# Reading a minibinder's interface with a DUF461 protein

The target, a DUF461 domain containing protein from Laribacter hongkongensis: MDIFCFLLIGDFSTKANVGSIRVFDGWAWSTHDHQYGSMGFVTLSTDETMILVEANSPLVSRIEMHENFIDAYGRRGMRRLNKVKLIPKQPFVMNQNGVHLMLVGVRSKLKRGDQLPLTLVFDIDGKIKSVHTQLQIKAP

The starting design, a 65-residue minibinder: MTFREEMKVKLNELWAQAAKGPSKEKKREILKKAEELLEEAEKSGEVVASGMILAFIYLLKEELK

The site combines strands and loops. Binder helix 1 follows the target's H32 to G37 stretch, which is mostly loop. Helix 3 crosses the strands, meeting the target's nonpolar W29, M39, M78, M102 and V104 and its polar E64 and H66. From helix 2, E42 forms a salt bridge with target R76.

All structures and binding outcomes here are computed, not measured. Each mutant carries replacements in the binder and is compared with the baseline, the best design so far.

## Y58F

Does Y58F bind more tightly or more loosely than the starting design?

Prediction: Far more loosely. Binder Y58, on helix 3, hydrogen bonds to target E64 and H66. Phenylalanine still lies against target H66 and M78 but lacks the hydroxyl for those bonds, which likely explains the loss.

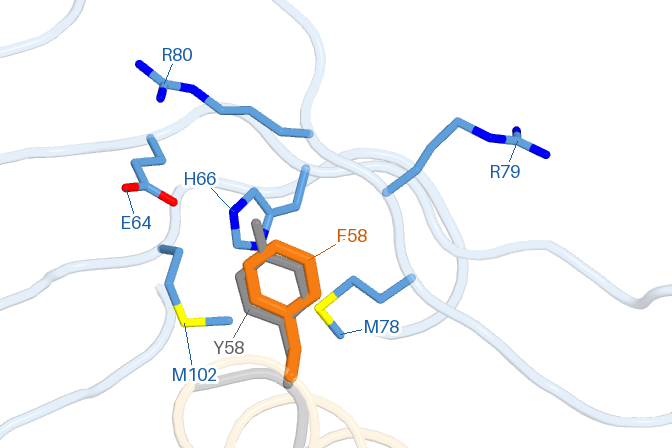
Y58F near target E64, H66 and M78, with the old side chain gray, the new one orange and target residues blue. The close-ups each come from a single predicted structure, whose polar contacts are dashed; only those that persist from model to model count as bonds in the text.

## A55R and Y58H

Is A55R with Y58H an upgrade or a downgrade?

Prediction: A large downgrade. In the baseline, binder A55 nestles against target M39 and M102. The mutant cannot be placed reliably. Arginine may crowd those methionines, and histidine may fall short of tyrosine's partners, but their effects cannot be separated.

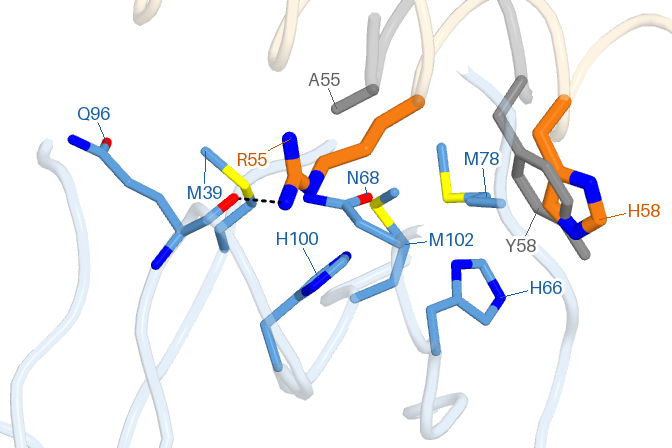
A55R and Y58H near target M39, H66, M78 and M102.

## W15Y

In which direction does W15Y push binding?

Prediction: Upward. On helix 1, tyrosine keeps tryptophan's contacts with target Q35, Y36 and G37 and adds H34. Binder N12 gains packing and a backbone hydrogen bond at that same histidine, and binder M52 reaches target S38. Tyrosine seems to fit the loop more closely. W15Y joins the baseline.

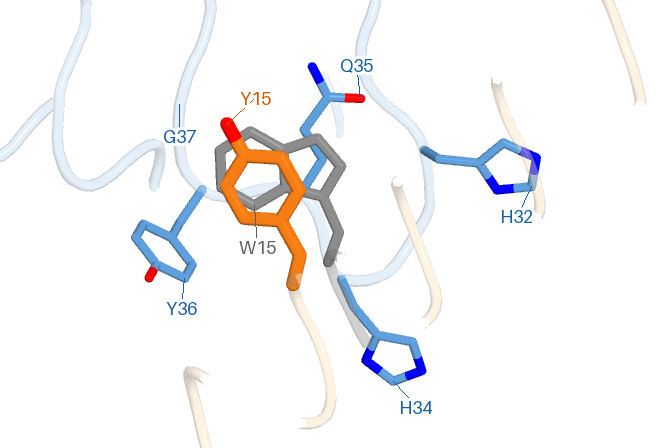
W15Y beside target H34, Q35, Y36 and G37.

## Y15F

Does Y15F tighten or loosen the new baseline's hold?

Prediction: It loosens it greatly. Phenylalanine keeps target H34 and Q35 but loses Y36 and G37, while binder N12 and A18 also shed loop contacts. The hydroxyl appears important for seating the ring, although no hydrogen bond from it is seen.

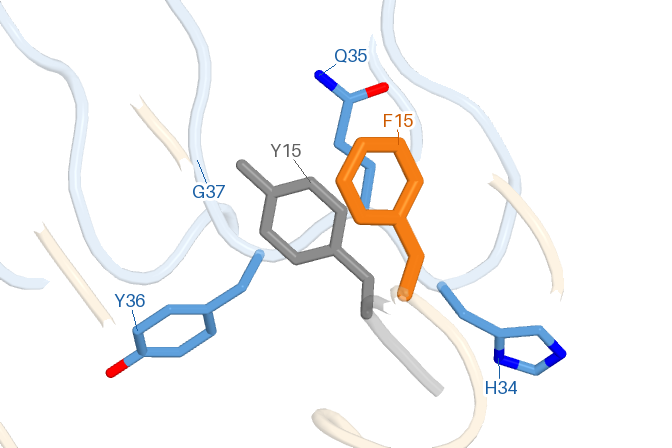
Y15F beside target H34, Q35, Y36 and G37.

## K8H and L54H

For binding, is K8H with L54H a step up or down?

Prediction: A long step down. Binder K8, on helix 1, ordinarily rests on target P140, and L54, on helix 3, covers target R76, G77 and M78. The mutant's placement is uncertain. Polar histidine may be a poor substitute for leucine, but either replacement could be responsible.

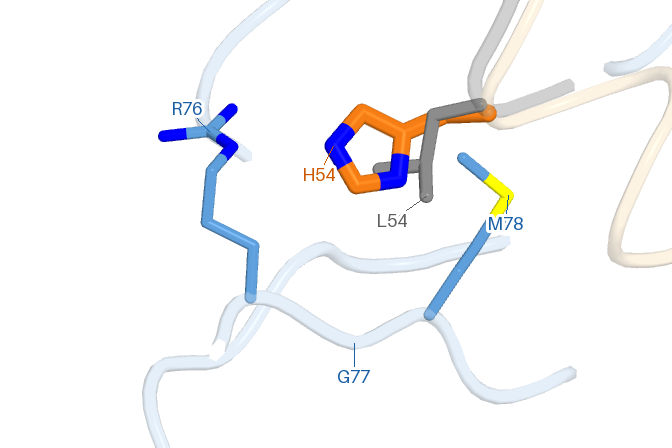
L54H beside target R76, G77 and M78.

## L59Q and E63A

Which way do L59Q and E63A move binding?

Prediction: Sharply downward. On the baseline's helix 3, L59 touches target Y36 and V104, while binder E63 hydrogen bonds to that tyrosine. No dependable arrangement emerges for the mutant, plausibly because it makes a nonpolar contact polar and removes a hydrogen bond acceptor.

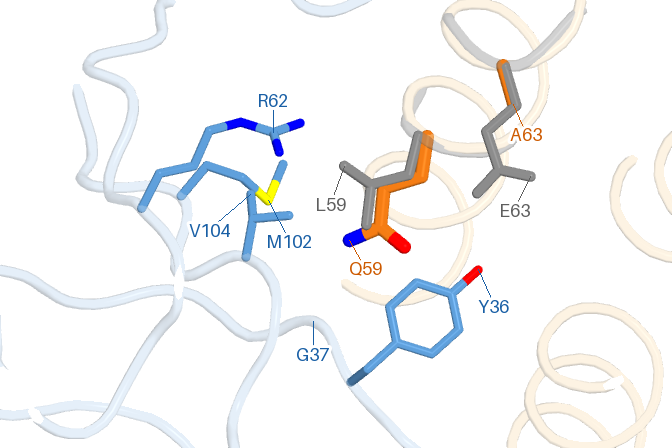
L59Q and E63A laid onto the baseline's pose, near target Y36 and V104.

## N12L and L54F

With N12L and L54F, is binding tighter or looser?

Prediction: Much looser. In the baseline, N12 on helix 1 hydrogen bonds to the backbone of target H34 and Q35, which a leucine side chain cannot do. Phenylalanine may also be too bulky against target R76 to M78. Without a trustworthy mutant complex, both explanations remain guesses.

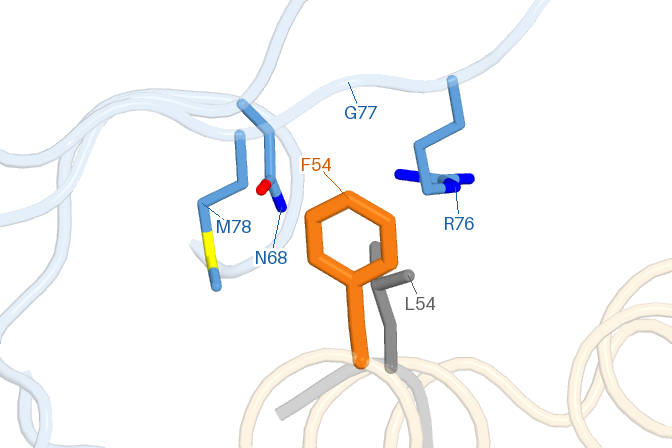
L54F near target R76, G77 and M78.

## A55L

Does A55L upgrade or downgrade binding?

Prediction: It downgrades it. Alanine sits against target M78 and M102, whereas leucine reaches target G37, S38 and M39. Some neighbors gain contacts, but binder Y15 loses target G37, and binder V48 loses target W29 and Q96. The extra bulk seems to disturb the surrounding fit.

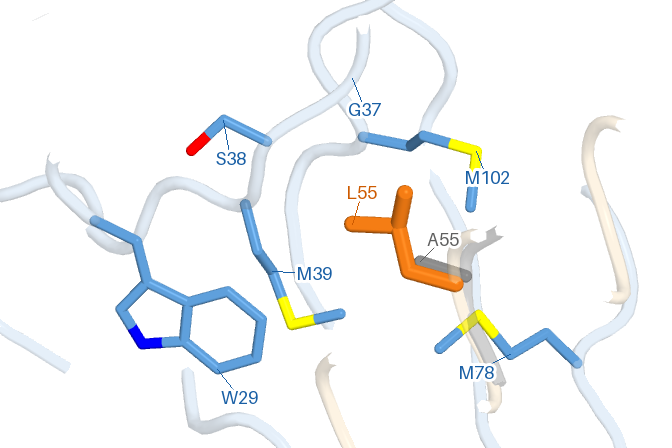
A55L among target G37, S38, M39, M78 and M102.

## A16V

Where does A16V send binding?

Prediction: Far downward. Both side chains touch target H34 from helix 1. With valine, however, binder N12 loses its hold on H34, and binder Y15 trades target Y36 for H32. A branched side chain may leave too little room for the loop to settle.

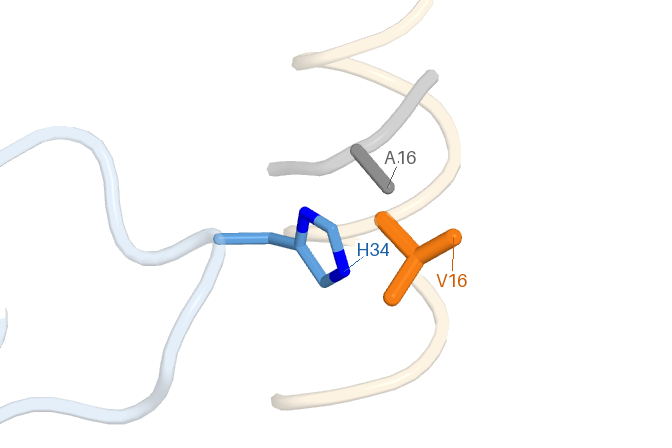
A16V beside target H34.

## Y15N and A18Y

Do Y15N and A18Y make a tighter or a looser binder?

Prediction: A much looser one. Asparagine hydrogen bonds to the backbone of target Y36 but gives up packing there and on G37. Binder Y18 touches target Y36, as alanine does, and binder N12 loses target H34. A ring one turn along the helix apparently cannot stand in for Y15, though neither replacement is tested alone.

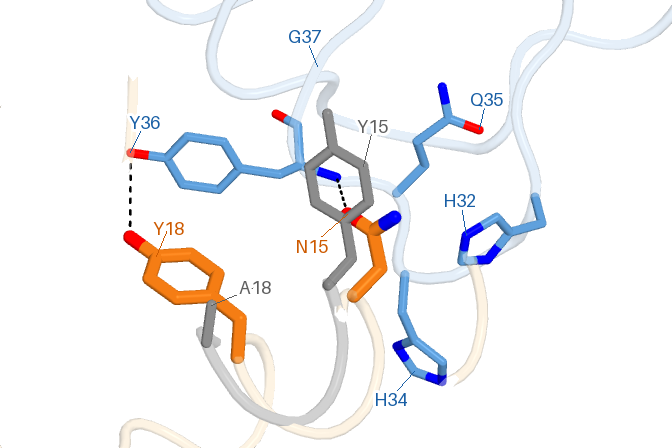
Y15N and A18Y along target H34, Q35, Y36 and G37.

## E42K and L59M

Is E42K with L59M an upgrade or a downgrade?

Prediction: A steep downgrade. Lysine reverses the charge that pairs with target R76, and methionine puts a more flexible chain where leucine meets target Y36 and V104. Repulsion is a plausible cause, but the modelled complex is too uncertain to say.

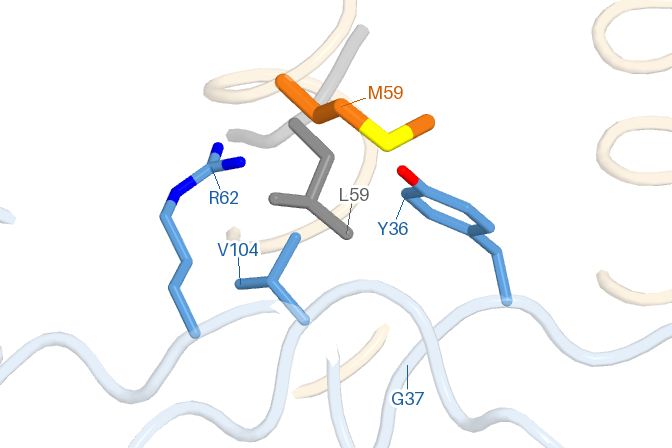
L59M near target Y36 and V104.

## L54V and L59N

In which direction do L54V and L59N push binding?

Prediction: Strongly downward. Valine has less reach toward target R76 to M78, and asparagine is polar where leucine meets target Y36 and V104. The mutant finds no convincing position, perhaps because helix 3 gives up too much nonpolar surface.

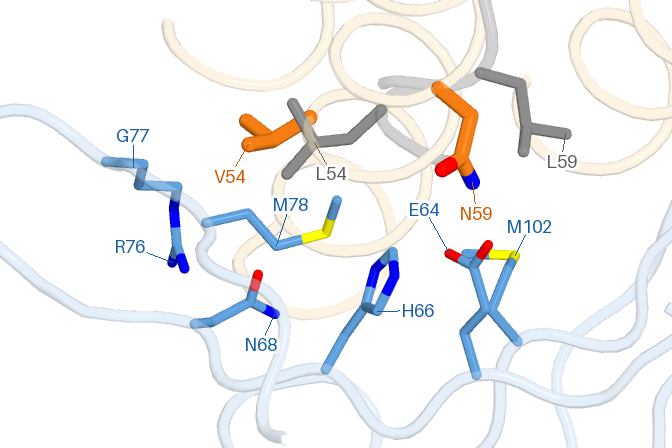
L54V and L59N near target R76, G77, M78 and M102.

## N12T

Does N12T bind more tightly or more loosely than the baseline?

Prediction: More loosely. Asparagine lies against target H32 and H34 and bonds to the loop's backbone, while threonine only grazes target H32 and D33. Polarity alone seems insufficient without the amide's reach and geometry.

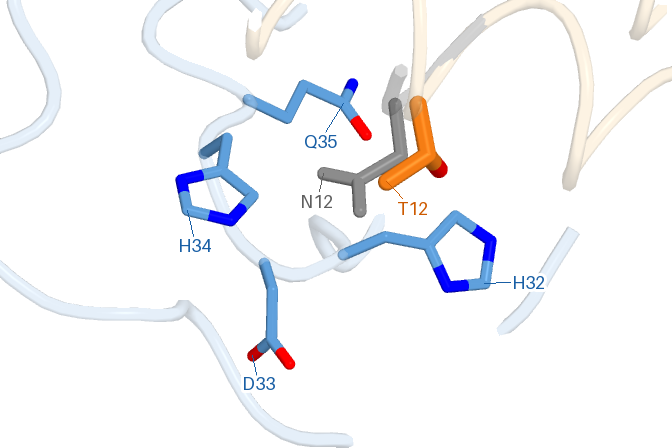
N12T beside target H32, D33, H34 and Q35.

## R4Y and S50A

Is R4Y with S50A a step up or down for binding?

Prediction: Neither; it is roughly a sideways move. Position 4, on helix 1, skims target P140 either way, and position 50, on helix 3, loses only a faint touch on target R76. Contacts shift at binder V48 and M52 with little net effect. The baseline still carries only W15Y.

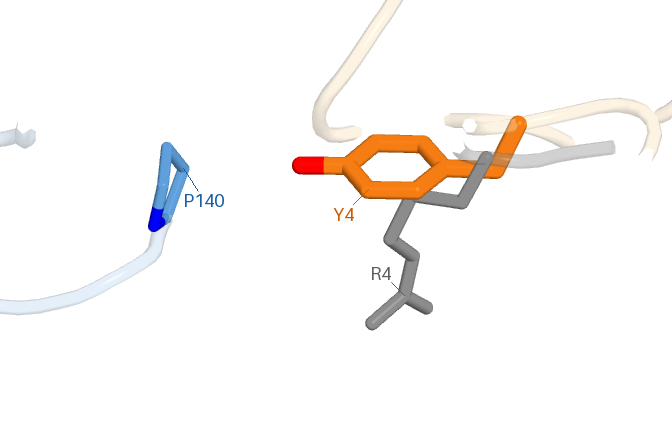
R4Y beside target P140.

## K8E and G51I

Which way do K8E and G51I move binding?

Prediction: Upward. On helix 3, glycine hardly reaches the target, whereas isoleucine presses against target W29, M39 and Q96, apparently filling spare room. Binder position 8 leaves target P140 to pack against and hydrogen bond with target H32, while binder R4 bonds to the P140 backbone.

Binder V47 and V48 lose their backbone bonds to target Q96, but the gains seem to outweigh this. Neither replacement can take sole credit, and both join the baseline.

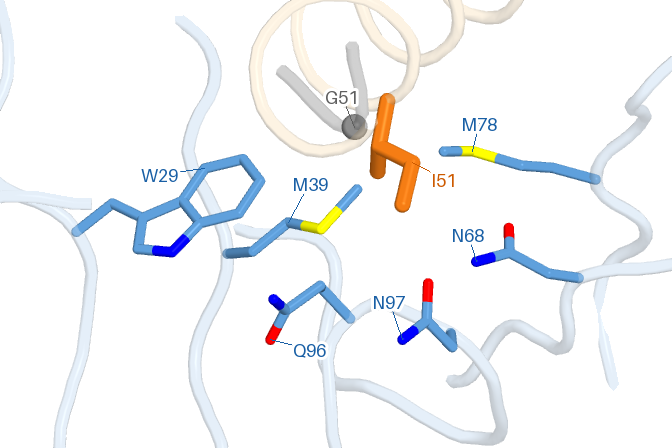
G51I among target W29, M39 and Q96.

## A19Y and F56H

Do A19Y and F56H tighten or loosen binding?

Prediction: They loosen it greatly. On helix 1, tyrosine keeps alanine's contact with target Y36. On helix 3, histidine trades a light touch there for packing and a backbone hydrogen bond at target G37. Yet the binder shifts, and its E8 and N12 lose packing on target H32. Accommodating the pair may pull helix 1 out of place.

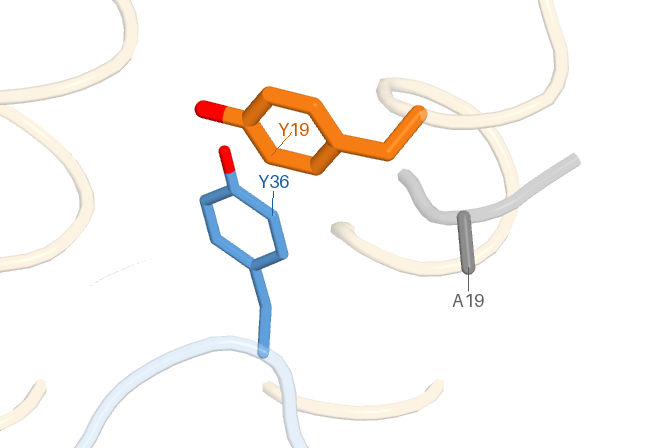
A19Y beside target Y36.

## A16G and F56L

Is A16G with F56L an upgrade or a downgrade?

Prediction: A large downgrade. Glycine keeps little of alanine's contact with target H34, and leucine loses phenylalanine's slight touch on target Y36. Binder R4 loses its bond to target P140, and binder E8 lets go of target H32. Glycine's flexibility may unsettle helix 1, though F56L could also contribute.

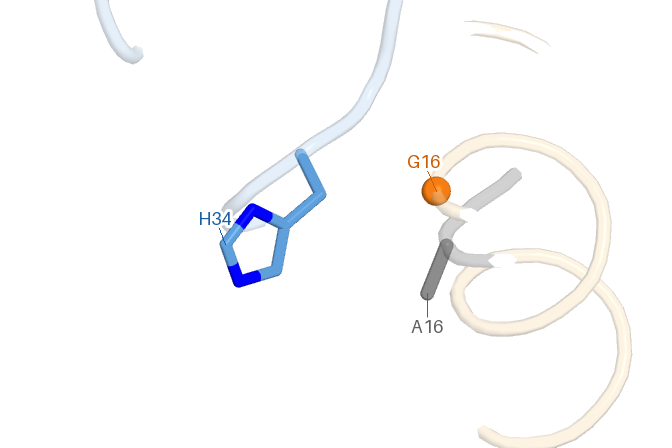
A16G beside target H34.

## A16I and A55N

In which direction do A16I and A55N push binding?

Prediction: Far downward. The binder adopts a different pose, with I16 making no lasting contact and N55 leaving target M78 and M102 for M39 and Q96. New hydrogen bonds to target Q96 apparently do not compensate for the close fit that the alanines allow.

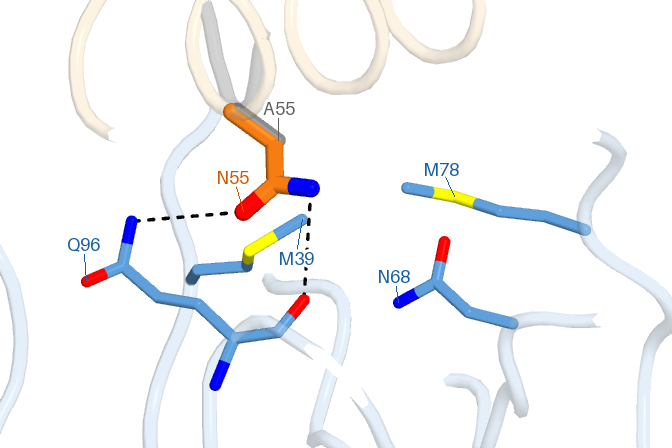
A55N near target M39, M78 and Q96, with the old binder laid onto the new pose.

## What the target wants

The best design carries K8E, W15Y and G51I and is predicted to bind far better than the start: MTFREEMEVKLNELYAQAAKGPSKEKKREILKKAEELLEEAEKSGEVVASIMILAFIYLLKEELK

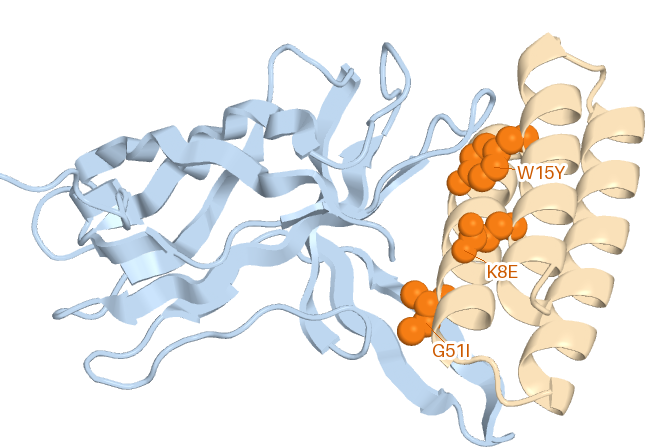
The final complex, with the target pale blue, the binder pale orange and side chains that differ from the start as orange spheres.

Along the target's H32 to G37 stretch, the predictions favor tyrosine at binder position 15 over tryptophan or phenylalanine, asparagine at 12 to reach the loop's backbone, and a small alanine at 16. Across the strands, they favor alanine at 55 and tyrosine at 58, whose hydroxyl meets target E64 and H66. Single replacements support each of these choices.

Paired replacements give less specific evidence. They favor binder E8 by target H32 together with binder I51 against target W29 and M39. They also suggest keeping the binder's nonpolar L54 and L59, and its E63 as a partner for target Y36.

The predictions discourage removing the hydroxyl at 15 or 58, enlarging 16 or 55, and making the helix 3 contact leucines polar. They also caution against trusting a new contact in isolation, since several mutants gain one locally while losing their fit elsewhere.